# Mutational analysis of a nanobody designed against ADP-ribose pyrophosphatase

A helical glutamate, flanked in sequence by two more, marks an acidic surface on ADP-ribose pyrophosphatase from Heyndrickxia, the target of this nanobody (VHH).

Target sequence: MLYHNLAVVVMVKNNDGKILLVDHPYRGWEFPGGYVNRGETIKEAAIREVEEETGIHIIISKFLGIEQDVEKMTCIIILEGATVSGELIHSDEHKGVEYFSVDEALNKMEIQKYKERLKHCVMEENIPFVL

Starting nanobody: QVQLVESGGGVVQPGRSLRLSCAASGFTFSTARMGWYRQAPGKQRELVAYIGGYSSYIRYADSVKGRFTISRDNSKNTMYLQMNSLKPEDTAVYYCARRPGGFSGEIYWGQGTQVTVSS

In silico complex, binder last:
């Protein structure tokens, strides 16, 4: 493959400032997200993936940054979304879906890269970031 | 073992209709992300219609909007594609697909069903 895949992940915040995570069988708790499909905009993919993984409808409120996984040839766009409506559901892709405070999320996340992602996302002086 | 079996293809005249069906087994259908794809000779396989598991999202390729309708019946583990106002450019092998979620890897494909639109 000569080019990178495009993916999006979303820090979804509710009115209480808690963030929405999904519990992946192998990676653990993480931001909802996935690949951007052909013919789909980044915002469309973000809204679709959040709804499909969590049941929650969002609007996109902020661009937070970009991460690059050179080995997997993937560029990951990181967005902030605000909850609009919906009720939490499980997909068979995840073991759980739950809101956490930022501190709770940092404790629940097992992958250090995902912890660093969250830390950058909540530090206004670091936005937007390139990692 | 995921199984996807398409039916309803055939040869029809332009302007006519066909309804494709995809019988699914081997996974939880009611929450699965599903799609119809097609591949014309010498072309790459392309998404025709997408239906989310428990989301309200349905998406169509621009070339079929207003003519094709995707639907699902979770009680029968079956997905459908209603194809109205068929055109010669709709001629292709049509594939049912179970799409992986998020960052998951494999799309599972059916065997395909031929649709031929000719006068």
């Amino acid at each position: 493959m000569l080019y990178h895949n495009l993916a999006v992940v979303v820090m979804v915040k509710n009115n209480d400032g808690k963030i929405l995570l999904v519990d992946h069988p192998y990676r653990g708790w993480e931001f909802p997200g996935g690949y951007v499909n052909r013919g789909e905009t980044i915002k469309e993919a973000a809204i679709r993936e959040v709804e499909e993984e969590t049941g929650i409808h969002i609007i996109i409120s902020k661009f937070l940054g970009i991460e690059q996984d050179v080995e997997k040839m993937t560029c990951i766009i990181i967005l902030e979304g605000a909850t609009v409506s919906g009720e939490l559901i499980h997909s068979d892709e995840h073991k759980g879906v739950e809101y956490f405070s930022v501190d709770e999320a940092l404790n629940k996340m097992e992958i250090q890269k995902y912890k660093e992602r969250l830390k950058h996302c909540v530090m206004e002086e670091n936005i937007p970031f390139v990692l | 073992q995921v199984q996807l079996v398409e039916s309803g293809g055939g040869v029809v005249q332009p302007g006519r209709s066909l309804r494709l069906s995809c019988a699914a087994s081997g996974f939880t259908f009611s929450t699965a992300r599903m799609g119809w794809y097609r591949q014309a000779p010498g072309k790459q396989r392309e998404l025709v219609a997408y239906i989310g598991g428990y989301s309200s999202y349905i998406r169509y390729a621009d070339s079929v909007k207003g003519r094709f309708t995707i639907s699902r019946d979770n009680s029968k583990n079956t997905m459908y594609l209603q194809m109205n106002s068929l055109k010669p450019e709709d001629t292709a092998v049509y594939y049912c697909a179970r799409r992986p979620g998020g960052f998951s890897g494999e799309i599972y494909w059916g065997q395909g069903t031929q649709v031929t639109v000719s006068s």

All structures are predicted, and every outcome comes from comparing computed interfaces, not from measurement. Each trial mutates the template, meaning the best design so far. Numbering is sequential along each chain and follows no antibody scheme.

## Trial 1: Y57K

Y57K, in CDR2, ranks worse than the starting design. It trades an aromatic ring for a flexible, positive side chain. Neither nanobody is placed reliably on the target, so contacts cannot explain the difference.

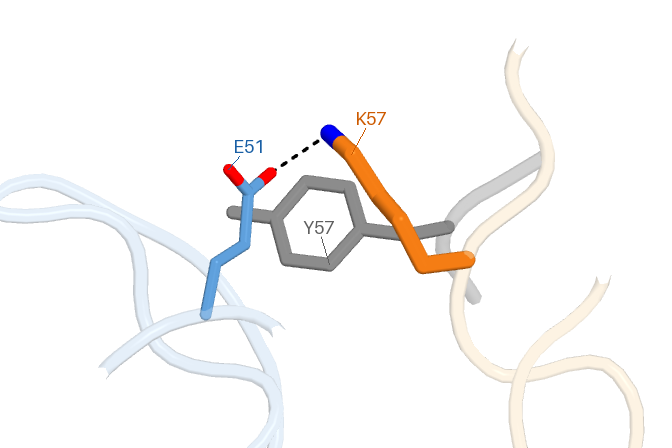
Y57K near target Glu51, with the old binder overlaid on the new pose (old side chain gray, new one orange, target residues blue). Each close-up shows one of several predicted models, with close polar atoms joined by dashes; a bond that most other predictions lack is treated as absent in the text.

## Trial 2: R33N

R33N, in CDR1, is expected to reduce affinity. Asparagine is shorter than arginine and uncharged, which could matter against an acidic surface, but the binding geometry is uncertain for both designs.

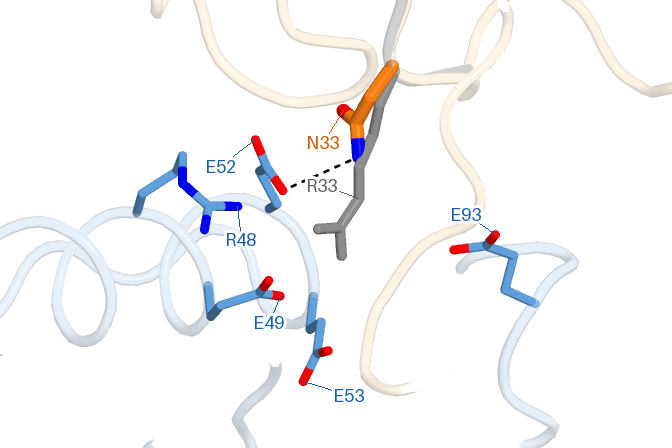
R33N with target Arg48, Glu49, Glu52, Glu53 and Glu93.

## Trial 3: F29S

The CDR1 mutation F29S also ranks worse. Phenylalanine here often supports the loop from within a nanobody, so serine may loosen it, although neither model offers dependable contacts.

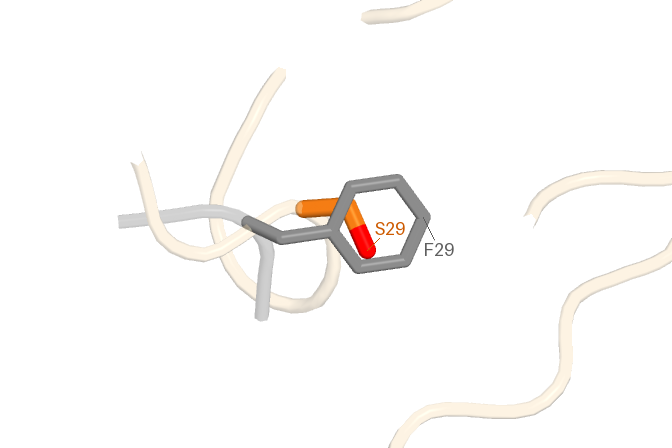
F29S, with the old binder overlaid on the new pose and no target residue near enough to draw.

## Trial 4: T28Y

T28Y is expected to reduce affinity. A bulky phenol replaces a small hydroxyl-bearing side chain in CDR1. The nanobody's placement stays uncertain, leaving the cause open.

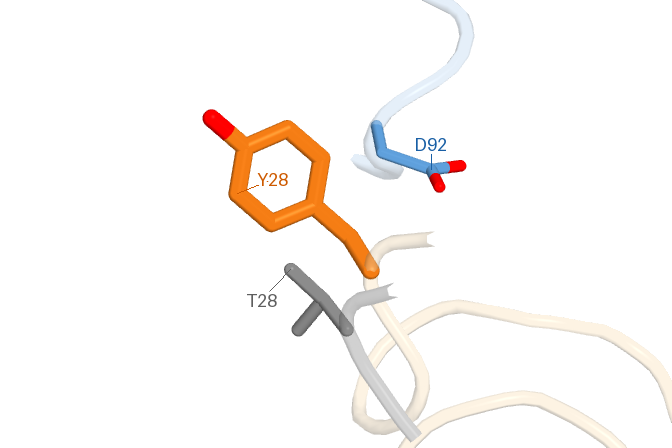
T28Y beside target Asp92.

## Trial 5: F103S

With F103S, the design ranks worse. CDR3 gives up a large hydrophobic ring, but the models are too uncertain to identify a lost contact.

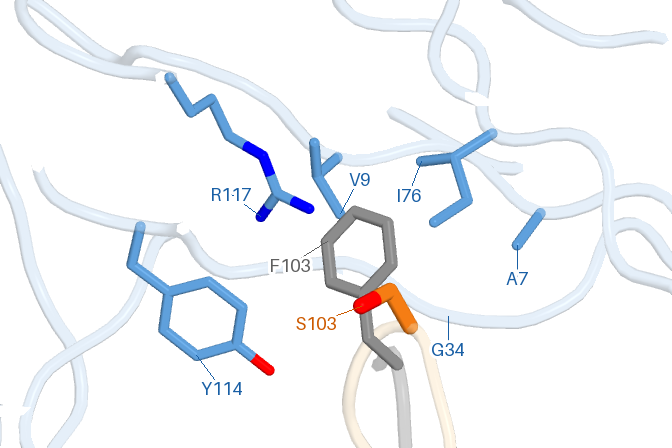
F103S, with the old binder overlaid on the new pose, near target Ala7, Val9, Gly34, Ile76, Tyr114 and Arg117.

## Trial 6: R99P

R99P ranks worse, so the starting design remains the template. Proline removes a charge and restricts the CDR3 backbone. Without a credible binding mode, neither effect can be singled out.

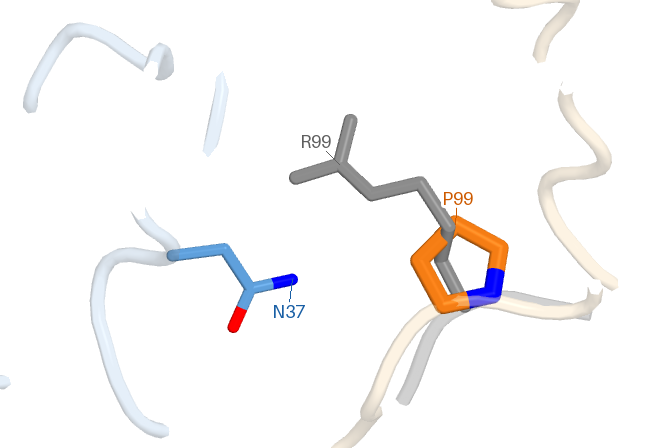
R99P near target Asn37, with the old binder overlaid on the new pose.

## Trial 7: G105R

G105R is expected to enhance affinity and becomes the template. The nanobody now adopts a well-defined position, with its CDR3 Arg105 hydrogen-bonding to target Asn5 and lying against target Tyr35. Unlike glycine, arginine offers both reach and side-chain hydrogen-bond donors, which plausibly anchor the loop to these strand residues.

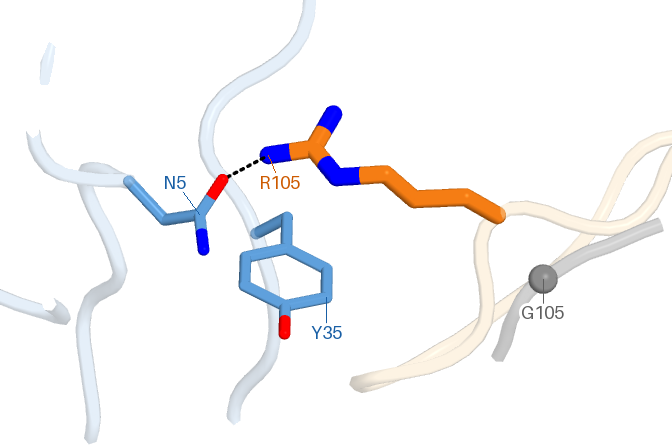
G105R with target Asn5 and Tyr35, the old binder overlaid on the new pose.

## Trial 8: R99L

R99L ranks about level with the template and is not kept. Binder Arg99 only grazes target Asn37, and leucine finds no lasting partner. Packing between binder Thr28 and target Asp92 also disappears. The arginine side chain appears to contribute little at this stage.

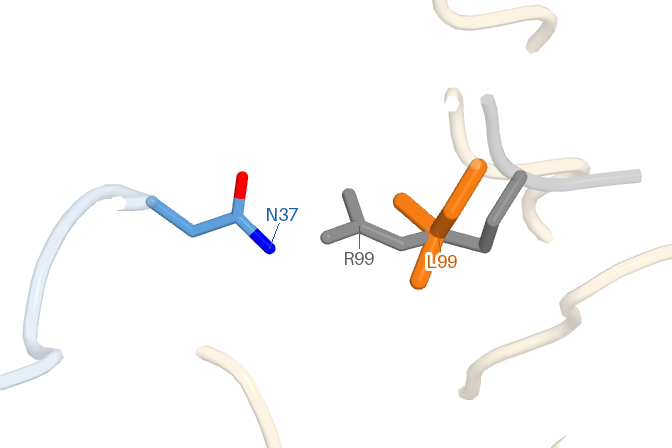
R99L beside target Asn37.

## Trial 9: G53P

G53P, in CDR2, ranks better and is carried forward. The glycine has no persistent target contact, whereas the proline ring rests on target Glu52 and may also stiffen the loop.

Nearby, binder Ser56 and Tyr57 gain packing with target Glu51 and Glu52, respectively. Binder Tyr50 loses its hydrogen bond to target Glu52, and binder Ser55 its packing with target Glu51. Binder Arg99 also comes near the like charge of target Arg48, apparently a tolerable cost.

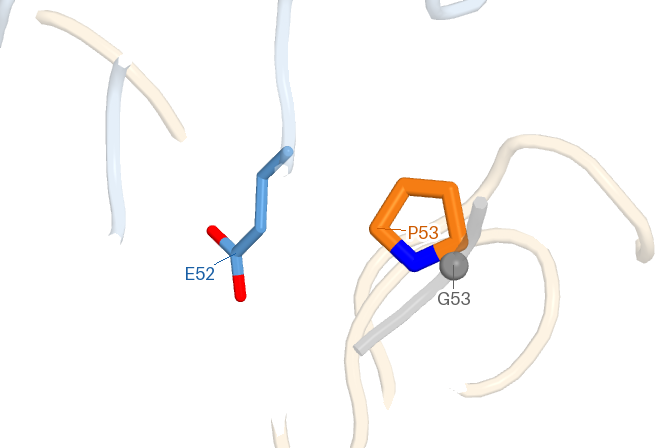
G53P beside target Glu52.

## Trial 10: P53A

P53A is expected to reduce affinity, and proline stays. Alanine merely brushes target Glu52, and the design falls back even though binder Arg99 no longer sits close to target Arg48. Proline thus outranks both glycine and alanine, suggesting that its contact surface, its rigidity or both are useful.

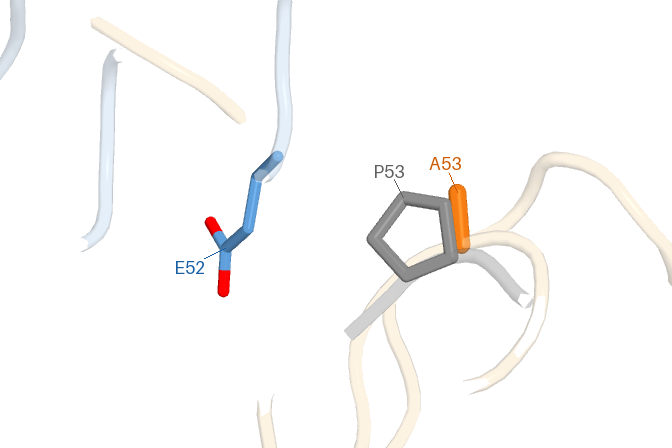
P53A beside target Glu52.

## Trial 11: G102M

G102M ranks far worse and is discarded. In the template, CDR3 Gly102 forms a backbone-to-backbone hydrogen bond with target Tyr35. With methionine, the nanobody no longer has a reliable placement. So close an approach between main chains probably leaves no room for a long side chain.

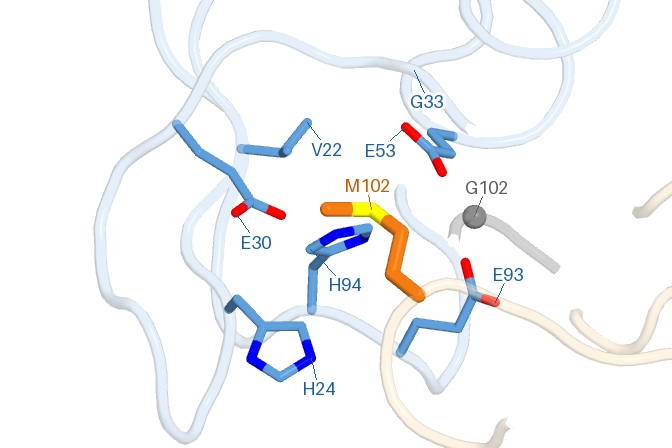
G102M overlaid on the earlier design's pose, among target Val22, His24, Glu30, Gly33, Glu53, Glu93 and His94.

## Trial 12: G52R

G52R is expected to reduce affinity sharply and is rejected. Binder Gly52, in CDR2, makes only glancing contact with target Glu52, and the arginine variant has no well-defined binding mode. Although a positive charge might complement the glutamate, the added bulk probably cannot fit.

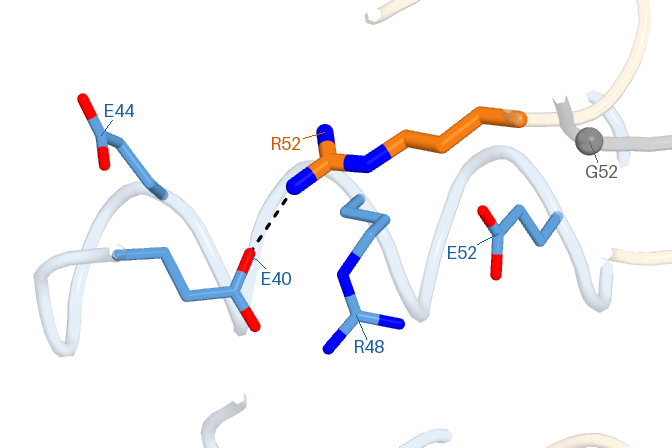
G52R with target Glu40, Glu44, Arg48 and Glu52.

## Trial 13: S56G

S56G leaves predicted affinity essentially unchanged, and the template keeps serine. Glycine gives up the serine's packing against target Glu51, while binder Tyr57 loses its own against target Glu52. In exchange, binder Tyr50 touches and hydrogen-bonds to target Glu52, binder Arg98 forms a salt bridge with target Asp92, and binder Arg99 parts from target Arg48. These changes may roughly cancel.

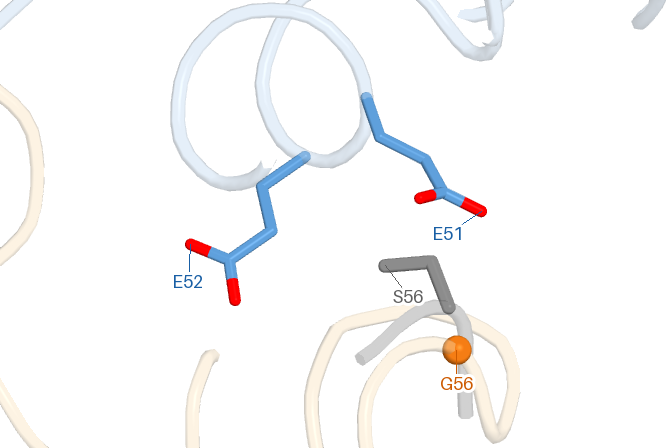
S56G with target Glu51 and Glu52.

## Trial 14: G52S

G52S ranks worse, so glycine is retained. Serine sits more fully against target Glu52, and binder Tyr50 gains packing and a hydrogen bond there. However, packing is lost between binder Tyr50 and target Arg48, and between binder Tyr57 and target Glu52. The approach of binder Arg99 to target Arg48 also disappears. These mixed changes do not settle the cause, but together with G52R they suggest that even a small side chain disturbs the fit.

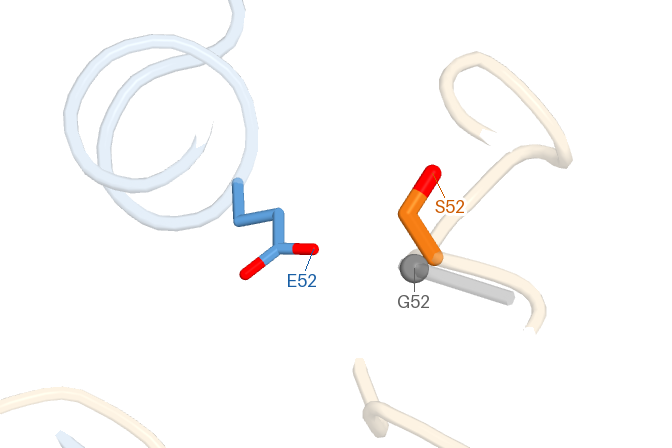
G52S beside target Glu52.

## Trial 15: Y54R

Y54R is expected to enhance affinity greatly and joins the template. The CDR2 tyrosine leans on target Ile89. Arginine preserves that contact, adds a salt bridge to target Glu51, and hydrogen-bonds to the backbone of target Glu51 and Glu52. Its guanidinium group seems well suited to the acidic end of this helix, where backbone carbonyls can accept hydrogen bonds.

Binder Tyr50, Ser56 and Arg99 also gain hydrogen bonds to target Glu52, Glu51 and Asn37, respectively. Binder Tyr57 loses its packing with target Glu52, and binder Arg99 is no longer close to target Arg48.

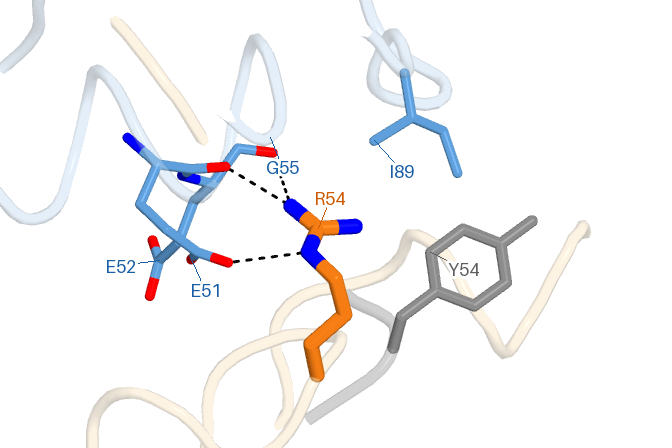
Y54R with target Glu51, Glu52, Gly55 and Ile89.

## Trial 16: R98K+P100L

R98K+P100L ranks far better, and both CDR3 mutations are kept. Neither arginine nor lysine at binder position 98 steadily engages the target. Binder Leu100, unlike the proline it replaces, nestles against target Glu93.

In CDR1, Thr28 gains a backbone hydrogen bond to target Asp92, and Thr31 meets target Ile89. Binder Tyr50 gains packing with target Glu52 as binder Arg33 loses it. Also lost are the hydrogen bond from binder Arg99 to target Asn37 and the packing of binder Phe103 with target Gly33. Leucine's contact and freer backbone could contribute, but the mutations are never tested separately, so neither can take the credit.

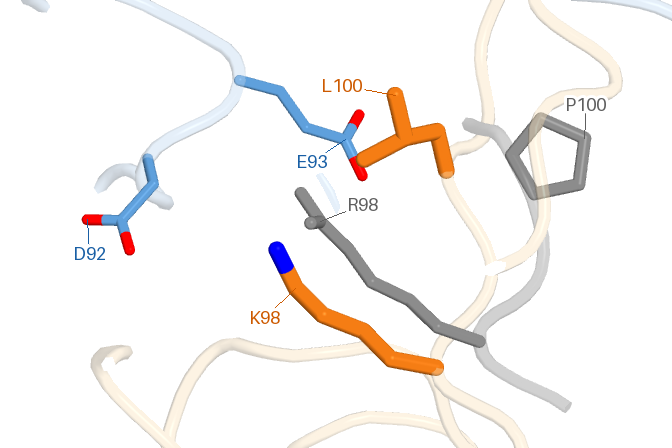
R98K+P100L with target Asp92 and Glu93.

## G53P+Y54R+R98K+P100L+G105R

The best design overall carries these five mutations. It ranks far better than the start, and its interface is predicted with confidence.

Final nanobody: QVQLVESGGGVVQPGRSLRLSCAASGFTFSTARMGWYRQAPGKQRELVAYIGPRSSYIRYADSVKGRFTISRDNSKNTMYLQMNSLKPEDTAVYYCAKRLGGFSREIYWGQGTQVTVSS

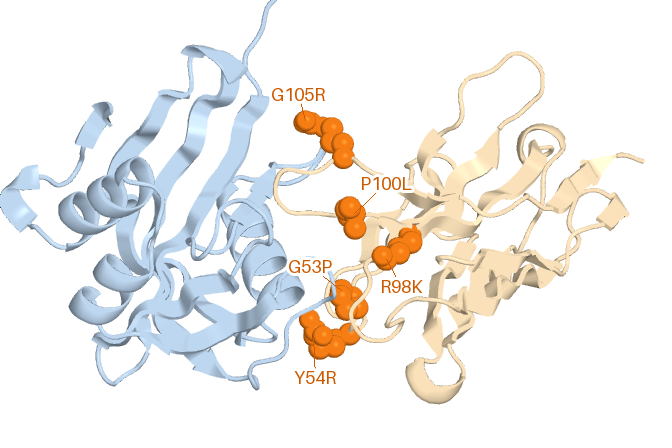
The final complex, with the target pale blue, the binder pale orange and side chains that differ from the start as orange spheres.

## What this target wants from a binder

The predictions favor well-placed arginines facing the acidic surface. Binder Arg33 forms salt bridges with target Glu49, Glu52, Glu53 and Glu93 despite the nearby target Arg48, while binder Arg54 engages target Glu51 and the helix backbone. Rings cover the same helix: binder Tyr50 and Pro53 meet target Glu52, and binder Tyr57 lies across target Ile47, Arg48 and Glu51.

Along the target's strands, the models favor a hydrophobic ring at binder position 103, against target Ala7, Val9, Gly34 and Tyr35, and a long hydrogen-bond donor at binder position 105, reaching target Asn5. In the target's loops, Asp92 hydrogen-bonds with the small, polar binder Thr28, and the Gly39 backbone with binder Arg59. Binder Thr31 and Leu100 add packing against target Ile89 and Glu93, respectively.

The predictions disfavor replacing binder Gly52 or Gly102, where space appears scarce, or trimming binder Pro53 to alanine. Positive charge alone is not enough: G52R ranks far worse and Y57K, in uncertain models, also ranks worse. A basic side chain is expected to help where it has both room and a partner within reach.